Side-chain substitutions in a minibinder against elongation factor P

The surface covered by the binder consisted of several β-strands and their adjoining loops, with exposed aliphatic side chains on the strands and a loop rich in aspartate beside them. It belonged to elongation factor P from Ktedonobacterales, and the binder was a 65-residue miniprotein that met it with two helices. All structures and binding outcomes described here were computed, and none was measured.

Target sequence: MITASDITKGIAIEIKGEPYMVVDWEKFARAQVDPDVKVKLRHIRTHDLVERTLDAHSKLTVVPIERLAAVFTHWDGEFYHFADIGSDNPDDPDEFQLPPEMLGKASKFIVDDLQLNMLVLNSEPVGVELPPSVIIRVKSVDMVGRYWRAIMEGPARLETGLVVMVPHIISPGDLIRVNTENGEYMERITP

Starting binder sequence: MTREELRFEIRRLLEELRELQAAHRAAKARGEGNSPEAVARYRRRKRALQAAIRFLHSQLQQSAQ

Predicted structure:
Amino acid sequence: MITASDITKGIAIEIKGEPYMVVDWEKFARAQVDPDVKVKLRHIRTHDLVERTLDAHSKLTVVPIERLAAVFTHWDGEFYHFADIGSDNPDDPDEFQLPPEMLGKASKFIVDDLQLNMLVLNSEPVGVELPPSVIIRVKSVDMVGRYWRAIMEGPARLETGLVVMVPHIISPGDLIRVNTENGEYMERITP
Amino acid sequence: MTREELRFEIRRLLEELRELQAAHRAAKARGEGNSPEAVARYRRRKRALQAAIRFLHSQLQQSAQ
Repeated sequence: MITASDITKGIAIEIKGEPYMVVDWEKFARAQVDPDVKVKLRHIRTHDLVERTLDAHSKLTVVPIERLAAVFTHWDGEFYHFADIGSDNPDDPDEFQLPPEMLGKASKFIVDDLQLNMLVLNSEPVGVELPPSVIIRVKSVDMVGRYWRAIMEGPARLETGLVVMVPHIISPGDLIRVNTENGEYMERITP
Repeated sequence: MTREELRFEIRRLLEELRELQAAHRAAKARGEGNSPEAVARYRRRKRALQAAIRFLHSQLQQSAQ
């Protein structure tokens, strides 16, 4: 149990019996000393995004989400497979299998050997938490601007299907780092 | 290590982890491996493999030169 003033990004809370992950928050005062808190929430199972404005003193039930390190090993045509590399419990399962709908947008960042956190609620996997950035190979690029301009960017399709605006220096086959929160290009990776 | 060498080592360690887990399950099915000492030994080996895998992933995530 916490108050709305104690909210931090990455905790999970219960609203009307449903579990939500806090993805962002902002405090603001309207005419009071104790500011209201605006929270951006993602439903843990449906991935629906909602916003709520809470009084600073509102009491919130924390949902106990466990984070277990896992590594993506392969896609079998139906499920994404992850090896458990974080559990110290000898009775925990050796792997997790998640359908695409449980991953939502995260599926656009899943590459071979990616390490991420498996999100577990009541001993049941409910989703994944991507690392802050991932390195993905560029499959193709489509440059539409003139490169003699100061900023020349174009869409690149990555091997996962994600489309990212990249600088003109990026070529097919390159590795790039992408921010997993906003899907934007960060840097080119050199060998 | 190159990125390909890192990925190969990660996959090799994942195989060792899977083998360790399978051996543990098989021993328990035979009524073996349940002593506190056996469980502790299994957990230490599992933690060591897991830590090695996480370390190699941290190297893979860097802009390695």

In the starting model, Q50, I53 and R54 of the binder's second helix gathered around target I85. Salt bridges flanked this patch, joining binder R7 and R11 to target D113, binder R25 to D94, binder K28 to D91, and binder R43 and R47 to D88. Each step made one substitution in the running best, which was initially the starting design.

As a result of Q50->F, the first step, much of the predicted affinity for the target was lost. The binder's glutamine had rested against target I85 and G86 and formed a hydrogen bond to the backbone of S87. With phenylalanine, the binder could not be placed reliably, so the new contacts were unknown. An aromatic ring cannot replace the hydrogen bonding of an amide, and it may also have been too bulky to lie so close to the target backbone.

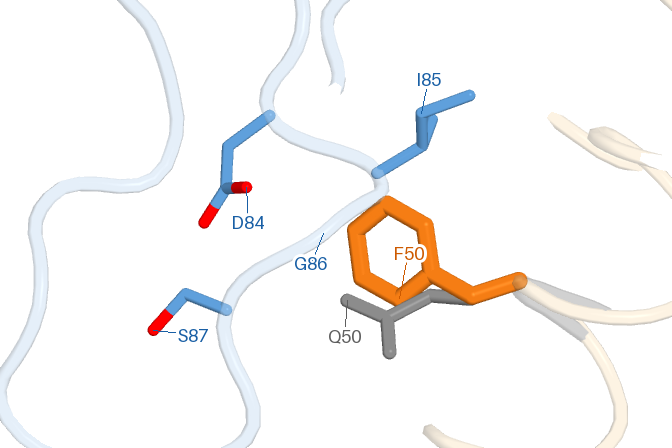
Q50->F is laid onto the earlier design's pose beside target D84, I85, G86 and S87, with the old side chain in gray, the new one in orange and target residues in blue. Throughout, dashed lines are the polar contacts of just the one model drawn; the text goes by what most predictions agree on, which may be fewer bonds.

L14->K, on the binder's first helix, took predicted binding far below that of the running best. The leucine had only grazed target V71, A83 and I85, but all three are nonpolar. The lysine variant gave no dependable arrangement of the complex. A likely reason was the cost of taking a charged amine out of water and setting it against a hydrophobic patch.

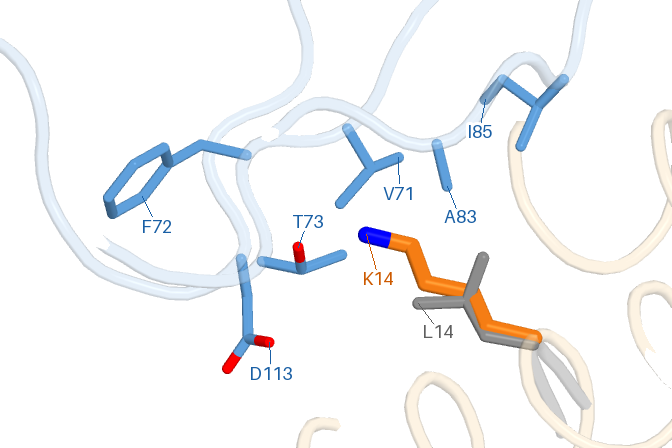
L14->K is superimposed on the earlier design's pose, near target V71, A83 and I85.

According to the model, R54->K probably raised affinity for the target, and the variant became the running best. The arginine had leaned on target I85 and hydrogen-bonded to its backbone, whereas the lysine kept only the packing. Elsewhere, binder Q50 gained a hydrogen bond to the I85 backbone while losing contact with G86, and binder L14 settled against target V71. The smaller charged group may have let neighbouring side chains fit the surface better.

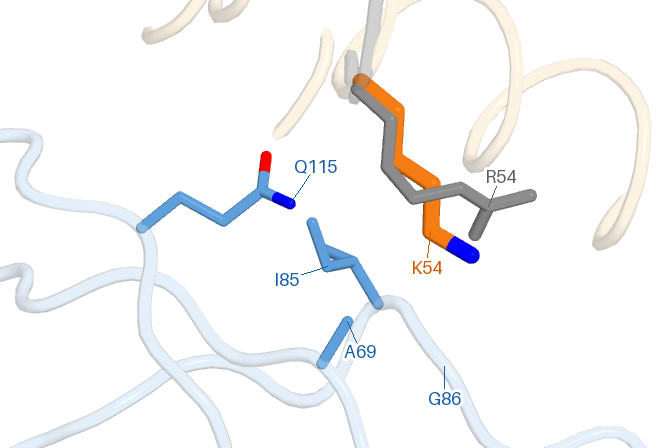
R54->K is shown with target A69, I85, G86 and Q115.

Q61->I, when placed in the running best, shifted predicted binding unfavorably. Near the end of the second helix, the glutamine had made a hydrogen bond to the backbone of target S133 and, through its own backbone, another to target R177. The isoleucine kept neither and made only glancing contact with target I135 and R177, which suggested that this edge of the site was better served by a polar side chain.

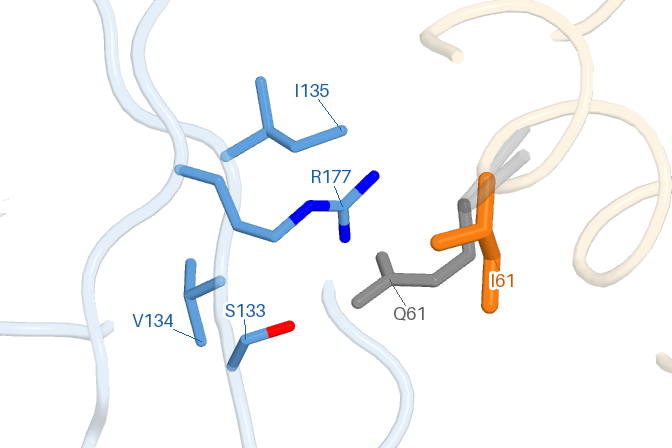
Q61->I is shown with target S133, V134, I135 and R177.

The computed affinity of the K54->G variant, set against the running best, came out far behind. Removing the side chain removed its packing against target I85 and left only a marginal approach to target Q115. Glycine also tends to destabilize helices, so the loss may have reflected a looser second helix as well as an uncovered hydrophobic surface.

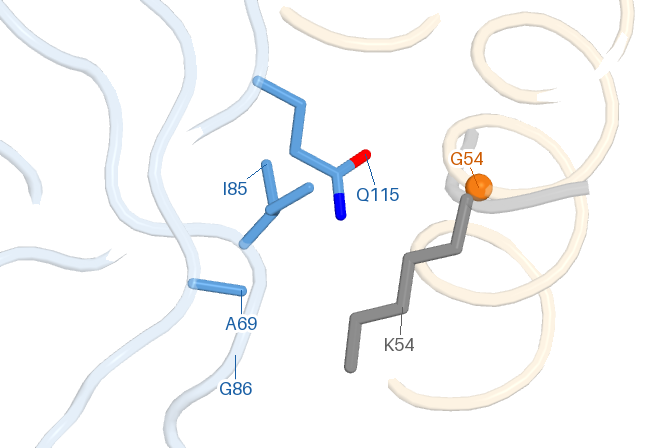
K54->G is shown with target A69, I85, G86 and Q115.

With K54->S, a large part of the expected affinity was lost. The serine scarcely reached target I85 and Q115. Binder L17 gained contact with I85 and binder Q50 with G86, but these gains did not compensate. Because serine lacks the unusual flexibility of glycine, the two results together pointed to insufficient side-chain length as a shared cause.

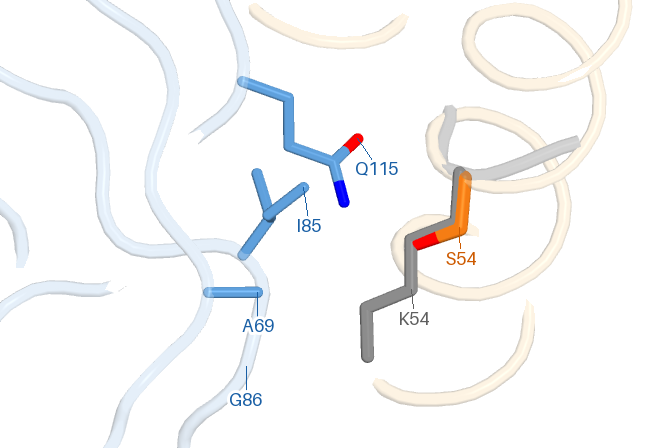
K54->S is shown with target A69, I85, G86 and Q115.

K54->L on the binder brought predicted binding down relative to the running best. Like lysine, the leucine lay against target I85, which may be why it cost less than glycine or serine. The contacts did not explain why it fell short of lysine, which stayed in the design.

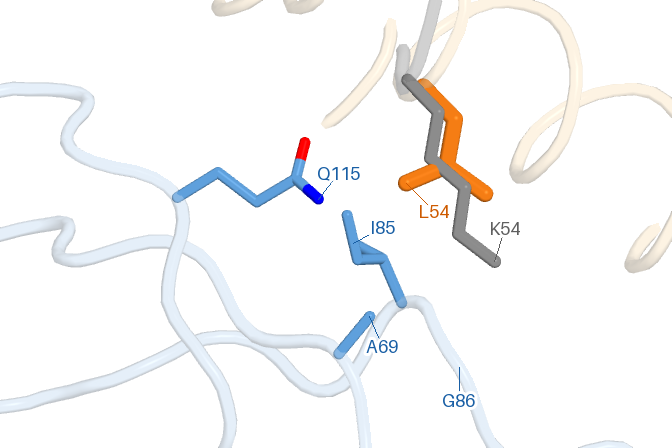
K54->L is shown with target A69, I85, G86 and Q115.

In the model, R43->K probably made little difference to affinity, and it was not carried forward. The arginine, on the second helix, had formed a salt bridge with target D88 and a hydrogen bond to its backbone. The lysine instead rested on target P90. Either the new packing offset the lost polar contacts, or those contacts had contributed little to begin with.

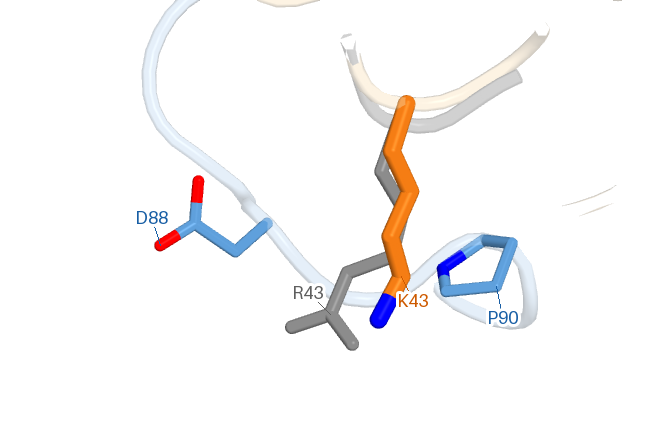
R43->K is shown with target D88 and P90.

Q21->N, when introduced into the running best, shifted predicted binding favorably and was retained alongside R54->K. This first-helix residue lay against target D94 both before and after losing one methylene group. Binder Q50 regained its contact with target G86, while binder Q61 lost its hydrogen bond to the backbone of target S133. The shorter amide may have fitted more easily beside the acidic loop, although the contacts offered no clear explanation.

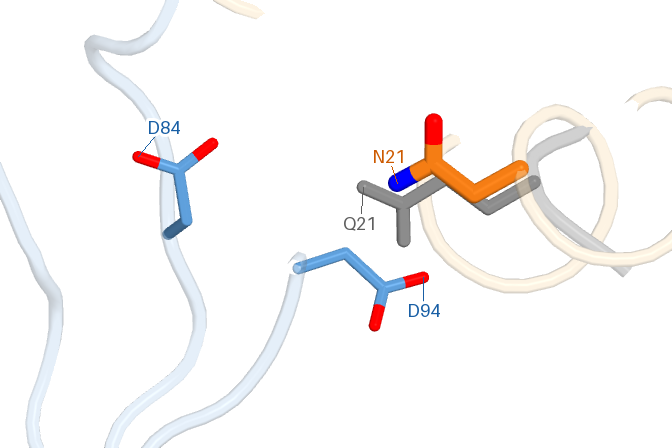
Q21->N is shown with target D84 and D94.

The modelled affinity of the K28->R variant came out about even with that of the running best. Both side chains formed a salt bridge from the first helix to target D91, and the arginine added a hydrogen bond to the backbone of target P90. The extra bond brought no evident benefit, perhaps because water competes well for such groups on a loop, and the lysine was kept.

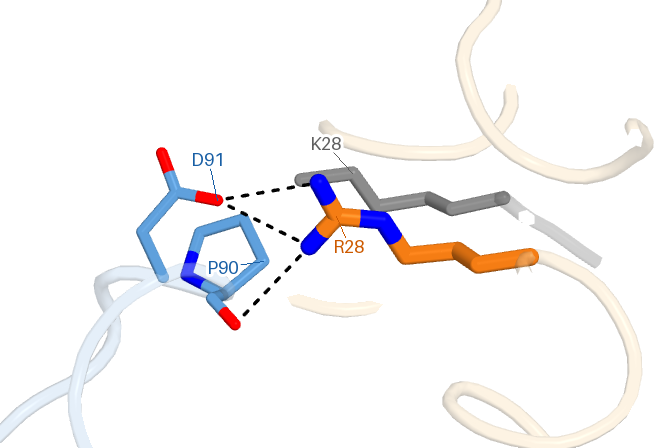
K28->R is shown with target P90 and D91.

As a result of R25->K, predicted affinity was neither appreciably gained nor lost. The salt bridge from this first-helix position to target D94 survived the exchange, although binder Q50 lost its contact with target G86. Either positive side chain appeared adequate opposite the aspartate, and the arginine remained in the running best.

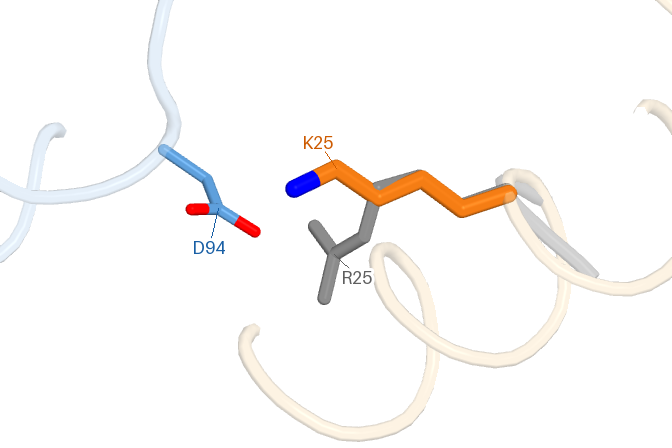
R25->K is shown with target D94.

H57->A, on the binder's second helix, moved predicted binding above that of the running best and joined the two substitutions already kept. The histidine had lain against target V71 and Q115, with hydrogen bonds to Q115 and the backbone of D113, whereas the alanine only brushed D113 and Q115. Binder K54 now reached target Q115, and binder R25 gained a hydrogen bond to the backbone of target D92. On the other hand, binder R43 lost its salt bridge with target D88, and binder R3 left target I135 and came near the similarly charged R137. This mixed exchange did not by itself explain the gain. One possibility was that the histidine ring, despite its contacts, had hindered the seating of the helices.

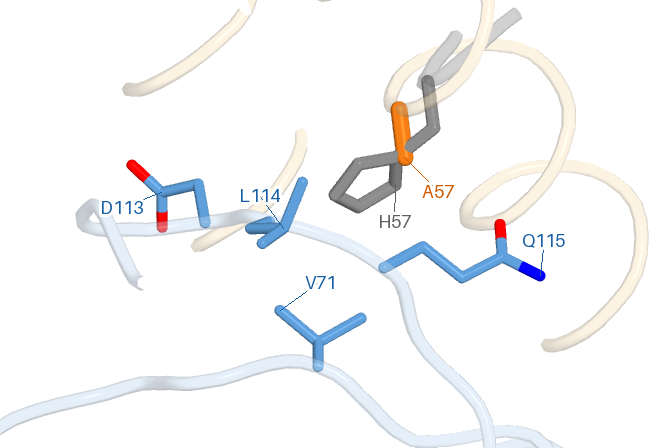
H57->A is shown with target V71, D113, L114 and Q115.

By the model's account, I53->Y probably lowered affinity by a wide margin. The isoleucine had sat against target I85. The tyrosine touched both I85 and V71, but the binder shifted on the target. Binder R7 lost its salt bridge with target D112 and its packing against D113. A new salt bridge from binder K46 to target D84, contact between binder R47 and target D88, and the separation of R3 from target R137 did not make up the difference. The larger ring seemed to fit only by displacing the binder.

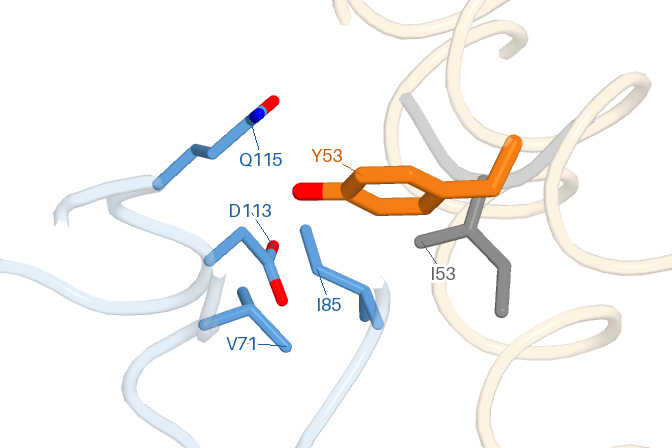
I53->Y is shown with target V71, I85, D113 and Q115.

L14->Y, when placed in the running best, shifted computed binding sharply for the worse. The leucine had by then been resting on target V71 and A83. The tyrosine kept A83, traded V71 for T73 and formed a hydrogen bond to target E95. Binder R47 gained contact with target D88 and R3 moved away from target R137, but binder H24 lost its contact with target P90, and R25 its bond to the backbone of target D92. The added bulk may have disturbed the fit of the first helix against the acidic loop.

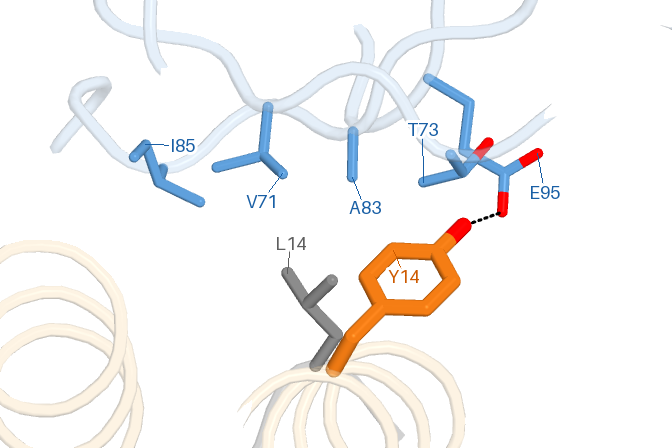
L14->Y is shown with target V71, T73, A83, I85 and E95.

The predicted affinity of the K54->W variant, set against the running best, came out behind. The tryptophan touched the same target residues as the lysine, I85 and Q115, and binder K46 gained a salt bridge with target D84. On the first helix, however, L17 lost contact with target I85, H24 with P90, and R25 with the D92 backbone. The indole thus preserved local packing, apparently at the expense of the neighbouring helix.

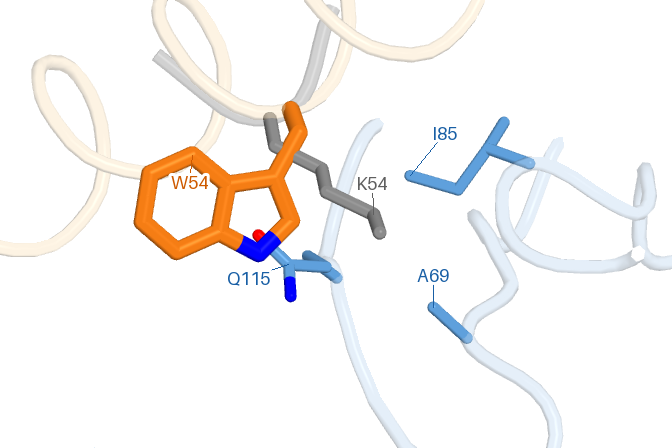
K54->W is shown with target A69, I85 and Q115.

The best design overall carried Q21->N, R54->K and H57->A. It was predicted to bind far better than the starting design, and its interface was modelled with confidence.

Final binder sequence: MTREELRFEIRRLLEELRELNAAHRAAKARGEGNSPEAVARYRRRKRALQAAIKFLASQLQQSAQ

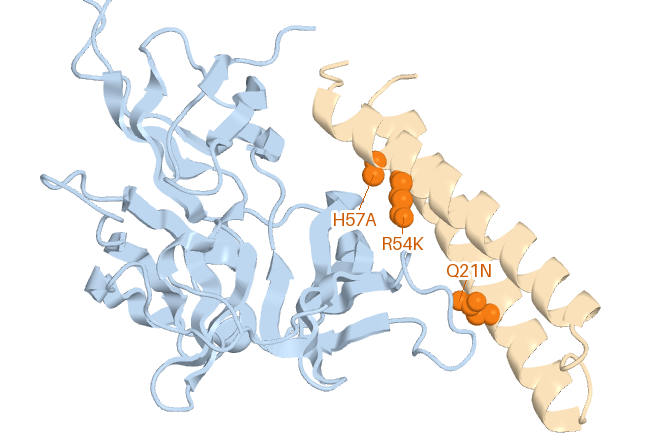
The whole final complex is shown with the target in pale blue, the binder in pale orange and the side chains that differ from the start as orange spheres.

Taken together, the predictions favored a closely fitted nonpolar centre, with binder L14 on target V71 and A83, and binder L17, I53 and K54 around target I85. Positions 14 and 53 were best left as medium-sized aliphatic residues, since tyrosine at either, or lysine at 14, was heavily penalized. Position 54 called for a long, slender side chain: lysine did better than arginine, leucine and tryptophan, and far better than glycine and serine. Glutamine, able to hydrogen-bond to the target backbone, was preferred to phenylalanine at 50 and to isoleucine at 61. Smaller residues were favored at 57, as alanine, and at 21, where asparagine formed a hydrogen bond to target D94 in the final model.

Around this centre, the favored design set positive charges against the target's aspartates, with binder R7 and R11 facing D112 and D113, R25 facing D94, and R47 facing D88. The choice between lysine and arginine mattered little at binder positions 25, 28 and 43. The predictions weighed most heavily against adding aromatic bulk at 14, 50 or 53, placing a charge at 14, and shortening residue 54 until it no longer covered target I85.